# Side-chain changes in an antibody Fv against plastin-3

The target is the calponin-homology (CH) domain of human plastin-3: LSPEELLLRWANFHLENSGWQKINNFSADIKDSKAYFHLLNQIAPKGQKEGEPRIDINMSGFNETDDLKRAESMLQQADKLGCRQFVTPADVVSGNPKLNLAFVANLFNKYP

The starting Fv, with heavy (HC) and light (LC) chains each numbered sequentially, is: VH: QITLKESGPTLVKPTQTLTLTCTVSGFSLTSSHVHWIRQPPGKALEWLGVILYDGYTRYNAAFMSRLTITKDNSKNQVVLTMNNMDPVDTATYYCARVDQDELYFDYWGQGTLVTVSS VL: DIQMTQSPSSLSASVGDRVTITCKASQDVFFFLAWYQQKPGKAPKLLIYDASSRATGVPDRFSGSGYGTDFTFTISSLQPEDIATYFCQQVLSDSWTFGQGTKLEIK

Predicted complex (target, then binder):
């Protein structure tokens, strides 16, 4: 499987469990940041195992009407997970394929 | 032609604060990230931190209590400040560019050796 | 942190030889791996990005391959000017760790 195919299957597993719609790519389909909010909320540690932290994802930014502000709010949540890296709001909104793939790869590696 | 050049003191006493300036040419600090990396003599490269094109910063956890990276886009300058220097911080310090659509250091400065000793 | 382990730490080879250096990541870094060349007293130079893509102006004798945790860098026919230390680097995690380097010498 290609890296994109592997990560899409993983992401869509979580998106289905959240009740959100599936995505077909980490470019056009993530530009509004909404799938990312659901993904972060699904993978965030819940504090249920010994030694596991509880990290609460604040979903209030999901309803921002401005795409760049919504992306910034999403990335602030990713930062709580240690997964923000190089990705900027503009990279998300533009649908930059390589930078969004790296973002998702980091999520997968940290919270498989 | 894309260039980066590190400048600042080459000798620092223990406990002092190091300030290094990376002056860039041939690209805009609003379109690229600038990283700081160091290399102790005869040892591996160590990533210190980055300032992104939009001003967001990230630091290596091992150094984050002592590091600040700032920039002035209009002066084409990126500044590294490192507090409480120790002889183990003796190294060649580099700044390096990552274009905003990339992840890799495509241009590096020549480096500046900073010696920390009494 | 993702640790990057290179092998060998040094090697000596003759002009014209095929040289192979390996890099192992402690975690899956997919294809987010670079190789750099550092000549004595100089800054590193990017040779390979995305595990296998040559940077602009890099001769065809330099190549990279691999995916996940195991990566290989190859010089197909060693030239005298290739004396250097070679580093791998993962660019996926926020620690951006480098391998410890492989010092290449000419016999």
């Amino acid at each position: 499987l290609s890296p994109e195919e592997l990560l899409l299957r993983w992401a869509n597993f979580h998106l289905e469990n959240s009740g959100w719609q599936k995505i077909n790519n980490f470019s056009a389909d993530i530009k509004d940041s909404k799938a990312y909010f659901h993904l972060l909320n699904q993978i965030a540690p819940k504090g249920q195992k010994e030694g596991e932290p509880r990290i609460d994802i604040n979903m209030s930014g999901f309803n921002e009407t401005d795409d760049l502000k919504r992306a910034e709010s999403m990335l602030q949540q990713a930062d709580k997970l240690g997964c923000r890296q190089f990705v900027t709001p503009a990279d998300v909104v533009s649908g930059n394929p390589k930078l969004n793939l790296a973002f998702v790869a980091n999520l997968f590696n940290k919270y498989p | 032609q894309i260039t980066l050049k590190e400048s600042g003191p080459t000798l620092v006493k223990p406990t002092q604060t190091l300030t290094l300036t990376c002056t860039v040419s041939g690209f805009s600090l609003t379109s690229s990230h600038v990283h700081w990396i160091r290399q102790p003599p005869g040892k591996a490269l160590e990533w210190l931190g980055v300032i992104l094109y939009d001003g967001y910063t990230r630091y290596n956890a091992a150094f984050m209590s002592r590091l600040t990276i700032t920039k002035d886009n209009s002066k084409n300058q990126v500044v590294l400040t490192m507090n409480n220097m120790d002889p183990v911080d003796t190294a060649t310090y580099y700044c390096a560019r990552v274009d905003q659509d990339e992840l890799y250091f495509d241009y590096w400065g020549q480096g500046t050796l900073v010696t920390v000793s009494s | 942190d993702i640790q990057m382990t290179q092998s060998p730490s040094s090697l000596s080879a003759s002009v014209g030889d095929r040289v192979t250096i390996t890099c192992k990541a402690s975690q899956d870094v997919f294809f987010f791996l670079a190789w750099y060349q550092q000549k004595p007293g100089k800054a590193p130079k990017l040779l390979i990005y995305d595990a296998s893509s040559r940077a602009t102006g890099v001769p065809d004798r330099f190549s990279g391959s691999g995916y996940g945790t195991d990566f290989t860098f190859t010089i197909s026919s060693l030239q005298p000017e290739d004396i250097a230390t070679y580093f791998c680097q993962q660019v996926l995690s926020d620690s951006w760790t480098f391998g410890q380097g492989t010092k290449l010498e000419i016999k």

All structures and outcomes here are computed predictions, and no binding has been measured.

## The light-chain loops and the target helices

The first candidate, LC F31L, is predicted to bind probably worse than the starting sequence, which remains the parent sequence. In CDR-L1, the phenylalanine rests against target P3 and L101, whereas leucine only grazes P3. The smaller side chain may be unable to span both residues.

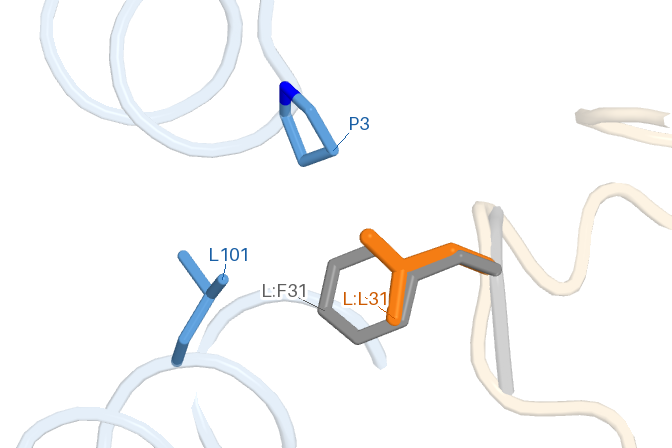
LC F31L is shown with target P3 and L101, the old side chain in gray, the new in orange and the target residues in blue. In every panel, a dashed line is a polar contact in that particular model; the description keeps to bonds found in a majority of the models.

Carrying LC F30Y+S93L+D94T, the binder is expected to attach less firmly, and the changes are dropped. The more polar tyrosine keeps target L7 and A105 but trades F108 for P3. In CDR-L3, the leucine meets target N109, while the threonine hydrogen-bonds to target Q85 without the aspartate's packing. No single change can be blamed.

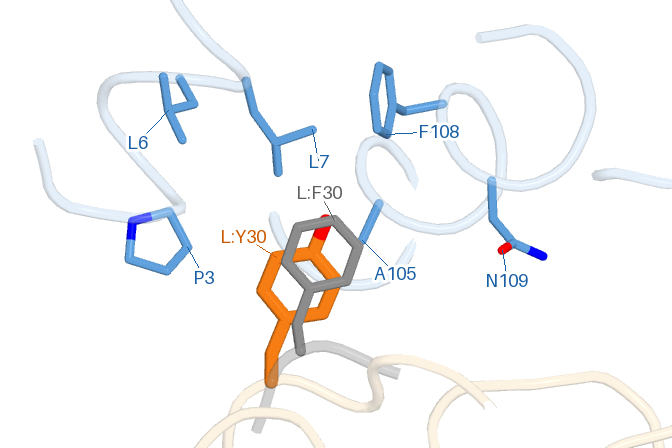
LC F30Y is shown with target P3, L6, L7, A105, F108 and N109.

## The heavy-chain edge of the interface

The predicted effect of HC Q100T on binding is about nil, so the parent sequence stands. This CDR-H3 glutamine only brushes target L99, and the shorter threonine makes no lasting contact, which suggests there is little to lose.

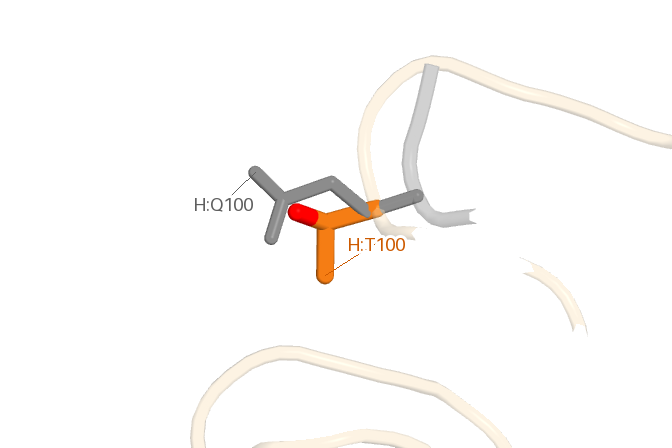
HC Q100T is shown with no target residue near enough to draw.

The candidate HC H33N+Q100K is modelled to bind more strongly than the parent sequence and replaces it. Neither histidine nor asparagine at HC 33, in CDR-H1, holds a contact, and the lysine only skims target D91 and L99. Elsewhere, HC D54 settles against target T88. A positive charge near the acidic D91 may help, but the contacts do not clearly explain the gain.

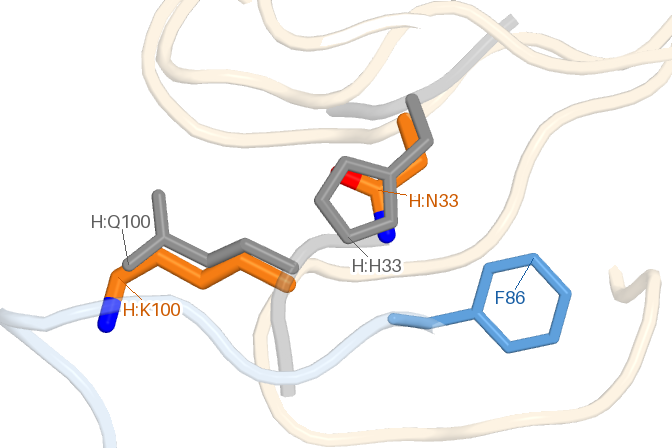
HC H33N+Q100K is shown with target F86.

## Polar contacts around target Q85 and K98

With HC R58S + LC Y49Q+D94W, predicted binding is about the same, and the candidate is set aside. Serine in CDR-H2 gives up the arginine's salt bridge to target D79 and its packing against Q85, while the framework glutamine loses a faint contact with target K98. The tryptophan preserves the aspartate's contacts with target Q85 and F86. New packing by HC Y53 and HC L103 may offset the losses.

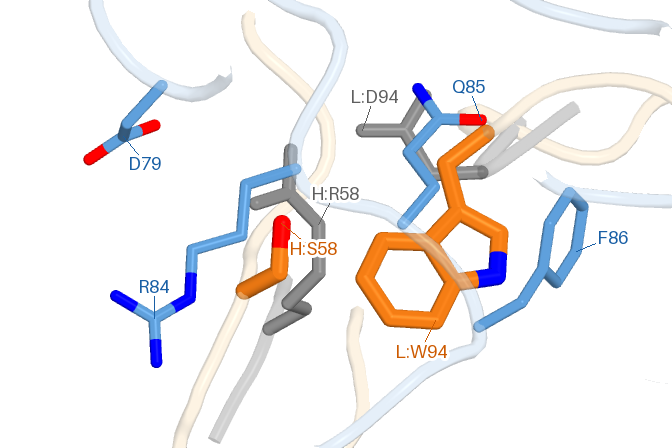
HC R58S + LC D94W is shown with target D79, R84, Q85 and F86.

Carrying LC D50Q, the binder is predicted to attach more firmly, and this becomes the parent sequence. The CDR-L2 aspartate forms a salt bridge with target K98, whereas the neutral glutamine has no stable partner. Meanwhile, HC Y56 and HC R58 gain hydrogen bonds to the target backbone at R84 and G82, respectively. The benefit may therefore come from a shift in how the Fv sits.

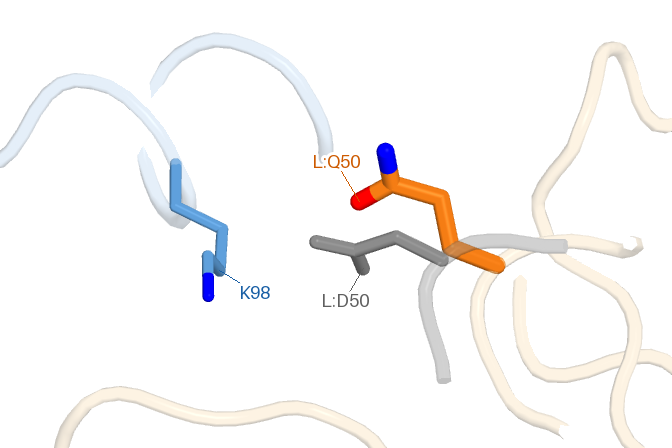
LC D50Q is shown with target K98.

## CDR-L3 and CDR-L1 near target N106 and N109

The computed effect of LC S93T+D94N is unfavorable, and neither change is kept. The serine hydrogen-bonds to target N106 and N109, which the branched threonine hardly engages. The asparagine bonds to target N106 and the backbone of G82 and Q85, but lacks the charge for the aspartate's salt bridge to target K110. The recently gained HC bonds to the target backbone also disappear.

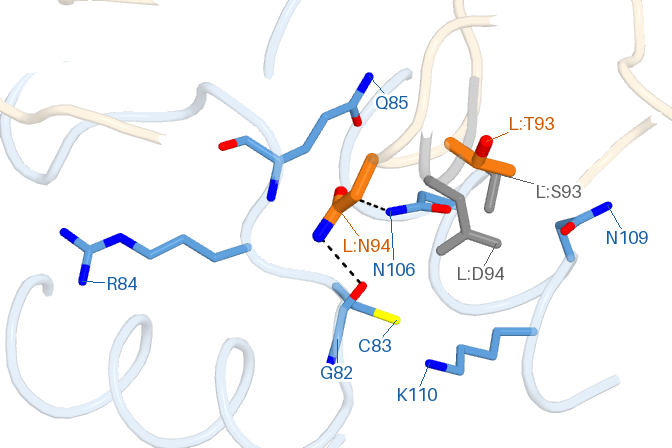
LC S93T+D94N is shown with target G82, Q85, N106, N109 and K110.

The candidate LC V29I+S93G is modelled to bind less strongly than the parent sequence, which stays. Glycine has no hydroxyl and loses the serine's bonds to target N106 and N109. Neither residue at LC 29 steadily touches the target, although the larger isoleucine could disturb CDR-L1 from within.

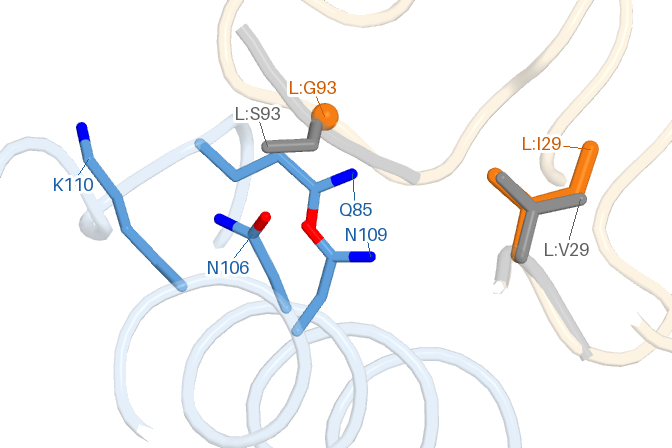
LC V29I+S93G is shown with target Q85, N106, N109 and K110.

For LC F30W+A55H+S93G, predicted binding is about unchanged, and the parent sequence is retained. Tryptophan keeps the phenylalanine's nonpolar contacts with target P3, L6, L7, A105 and F108, and adds a hydrogen bond to N109, as its ring NH allows. This may compensate for the bonds lost with the serine. LC 55, in CDR-L2, has no lasting contact before or after.

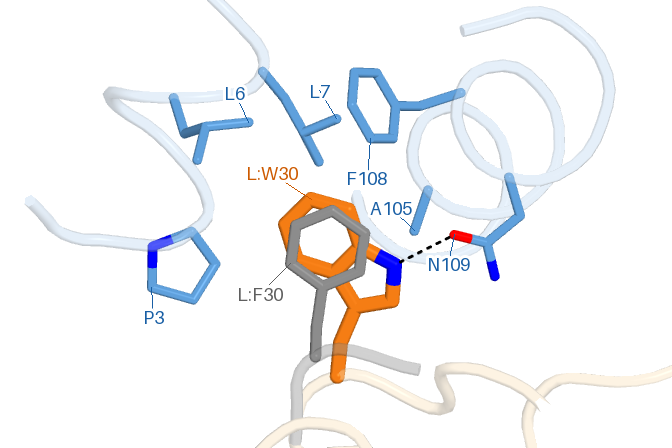
LC F30W is shown with target P3, L6, L7, A105, F108 and N109.

Carrying LC F30W+Q50D+S93G, the binder is expected to attach slightly more firmly, and all three changes enter the parent sequence. Tryptophan again covers the nonpolar patch and bonds to target N109, glycine again forfeits the serine's bonds, and the restored aspartate pairs with target K98. Crediting that salt bridge is tempting, but removing it was favorable earlier, and this candidate also differs from the previous one at LC 55.

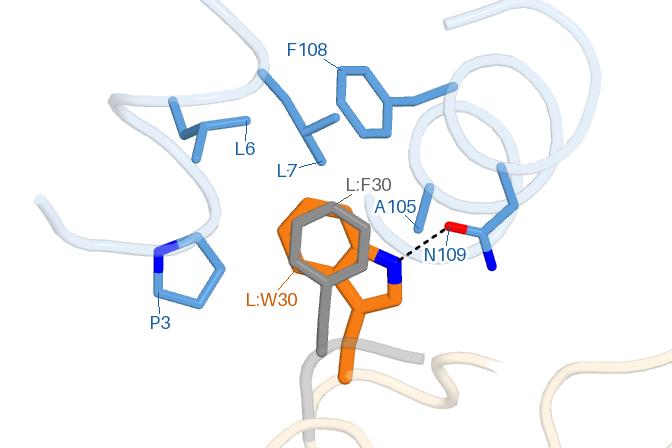
LC F30W is shown in this candidate among target P3, L6, L7, A105, F108 and N109.

The predicted effect of LC D28Q+D94T is roughly neutral, so both aspartates stay. LC 28 bonds to target N109 through its backbone, which glutamine can also do. At LC 94, threonine replaces a hydrogen bond to target Q85 with packing against it, apparently an even exchange.

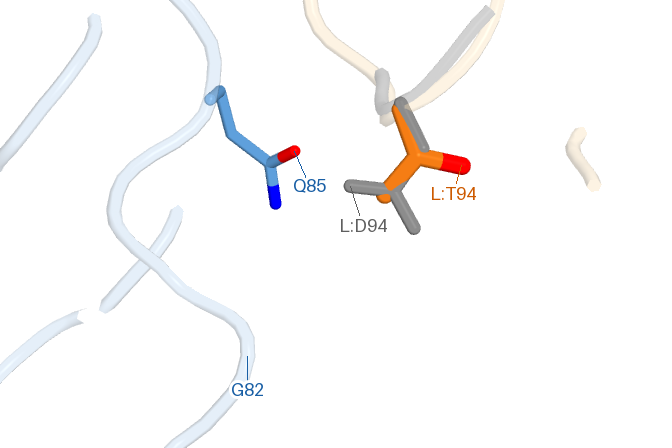
LC D94T is shown with target G82 and Q85.

## Around target F86 and N96

The candidate LC V29I+G93S+W96Y is computed to bind less strongly than the parent sequence and is discarded. The isoleucine makes no steady contact, and the serine does not recover its earlier hydrogen bonds. Tyrosine in CDR-L3 still meets target F86, but HC W47, V50 and L52 all lose hold of that ring. The larger tryptophan may help seat it between the chains, though no candidate tests this alone.

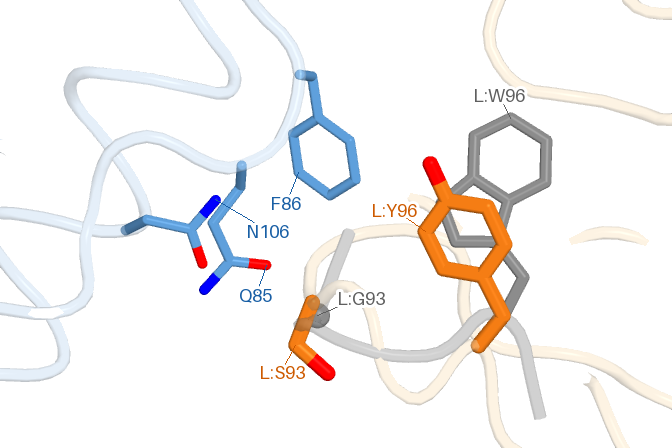
LC G93S+W96Y is shown with target Q85, F86 and N106.

With HC K100A + LC D50E, predicted binding is much the same, and the parent sequence stands. Alanine skims target D91, N96 and L99 just as lysine does, and the longer glutamate preserves the salt bridge to target K98. This weakens the idea that a positive charge at HC 100 matters.

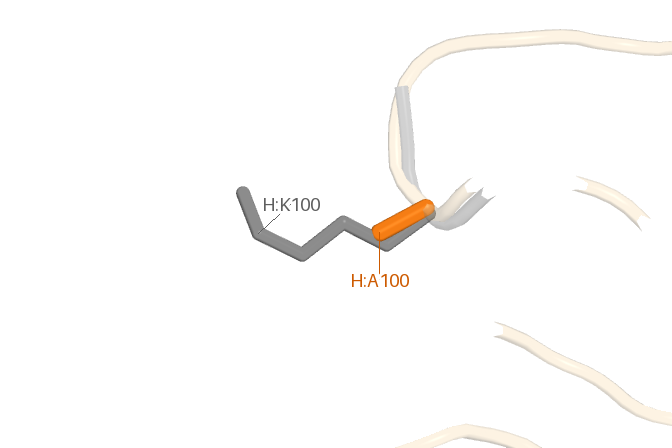
HC K100A is shown with no target residue within drawing distance.

Carrying HC D101W + LC F31L+F32Q, the binder is predicted to attach less firmly, and the changes are rejected. The CDR-H3 tryptophan exchanges a hydrogen bond to target N96 for packing against N96 and P97. In CDR-L1, both new residues lose target L101, and the polar glutamine scarcely reaches A102. Uncovering this nonpolar surface is a plausible cause, although the HC change may contribute.

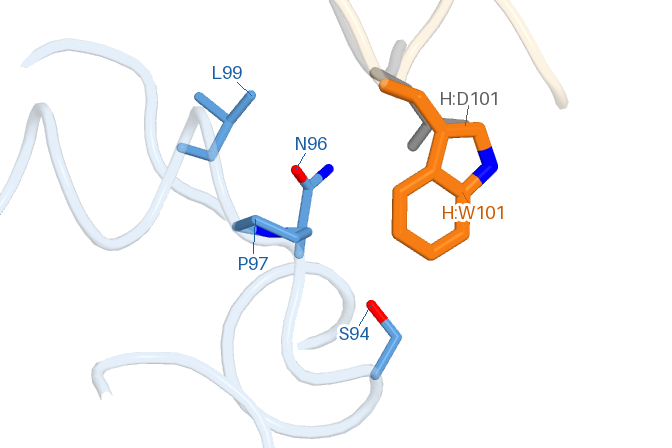
HC D101W is shown with target S94, N96, P97 and L99.

## The whole interface

The best design overall carries HC H33N+Q100K and LC F30W+S93G. It is predicted to bind far better than the start, with a confidently modelled interface.

Its sequence is: VH: QITLKESGPTLVKPTQTLTLTCTVSGFSLTSSNVHWIRQPPGKALEWLGVILYDGYTRYNAAFMSRLTITKDNSKNQVVLTMNNMDPVDTATYYCARVDKDELYFDYWGQGTLVTVSS VL: DIQMTQSPSSLSASVGDRVTITCKASQDVWFFLAWYQQKPGKAPKLLIYDASSRATGVPDRFSGSGYGTDFTFTISSLQPEDIATYFCQQVLGDSWTFGQGTKLEIK

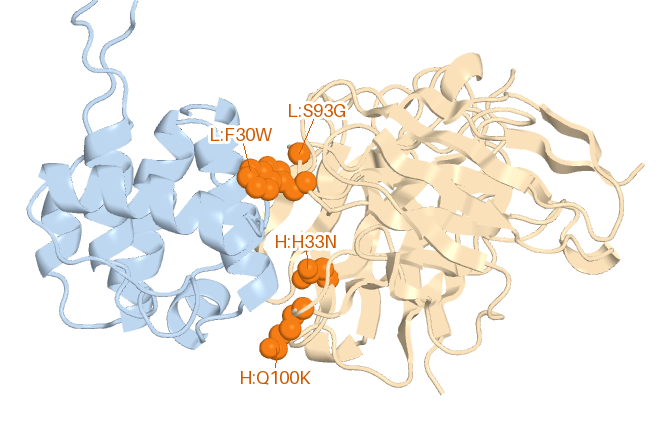
The final complex is shown with the target in pale blue, the binder in pale orange and side chains that differ from the start as orange spheres.

The predictions favor aromatic side chains at LC 30, 31 and 32 against the target's nonpolar helical surface, with tryptophan at LC 30 also bonding to target N109 and LC L92 lying against target A102 and N106. They also favor a hydrophobic enclosure for target F86, built from LC W96 and HC W47, V50 and L52.

Polar side chains complete the modelled interface. HC Y53 hydrogen-bonds to target T88 and D91, HC D101 bonds to target N96, and HC E102 pairs with target K98. The salt bridges from HC R58 and LC D50 appear dispensable in some backgrounds, and HC 100, LC 28 and LC 94 can accept other side chains.

The predictions argue against smaller, nonaromatic residues at LC 31 and 32. More tentatively, since these changes occur only in combinations, they favor avoiding tyrosine at LC 30 or 96, isoleucine at LC 29, and anything bulkier than serine at LC 93.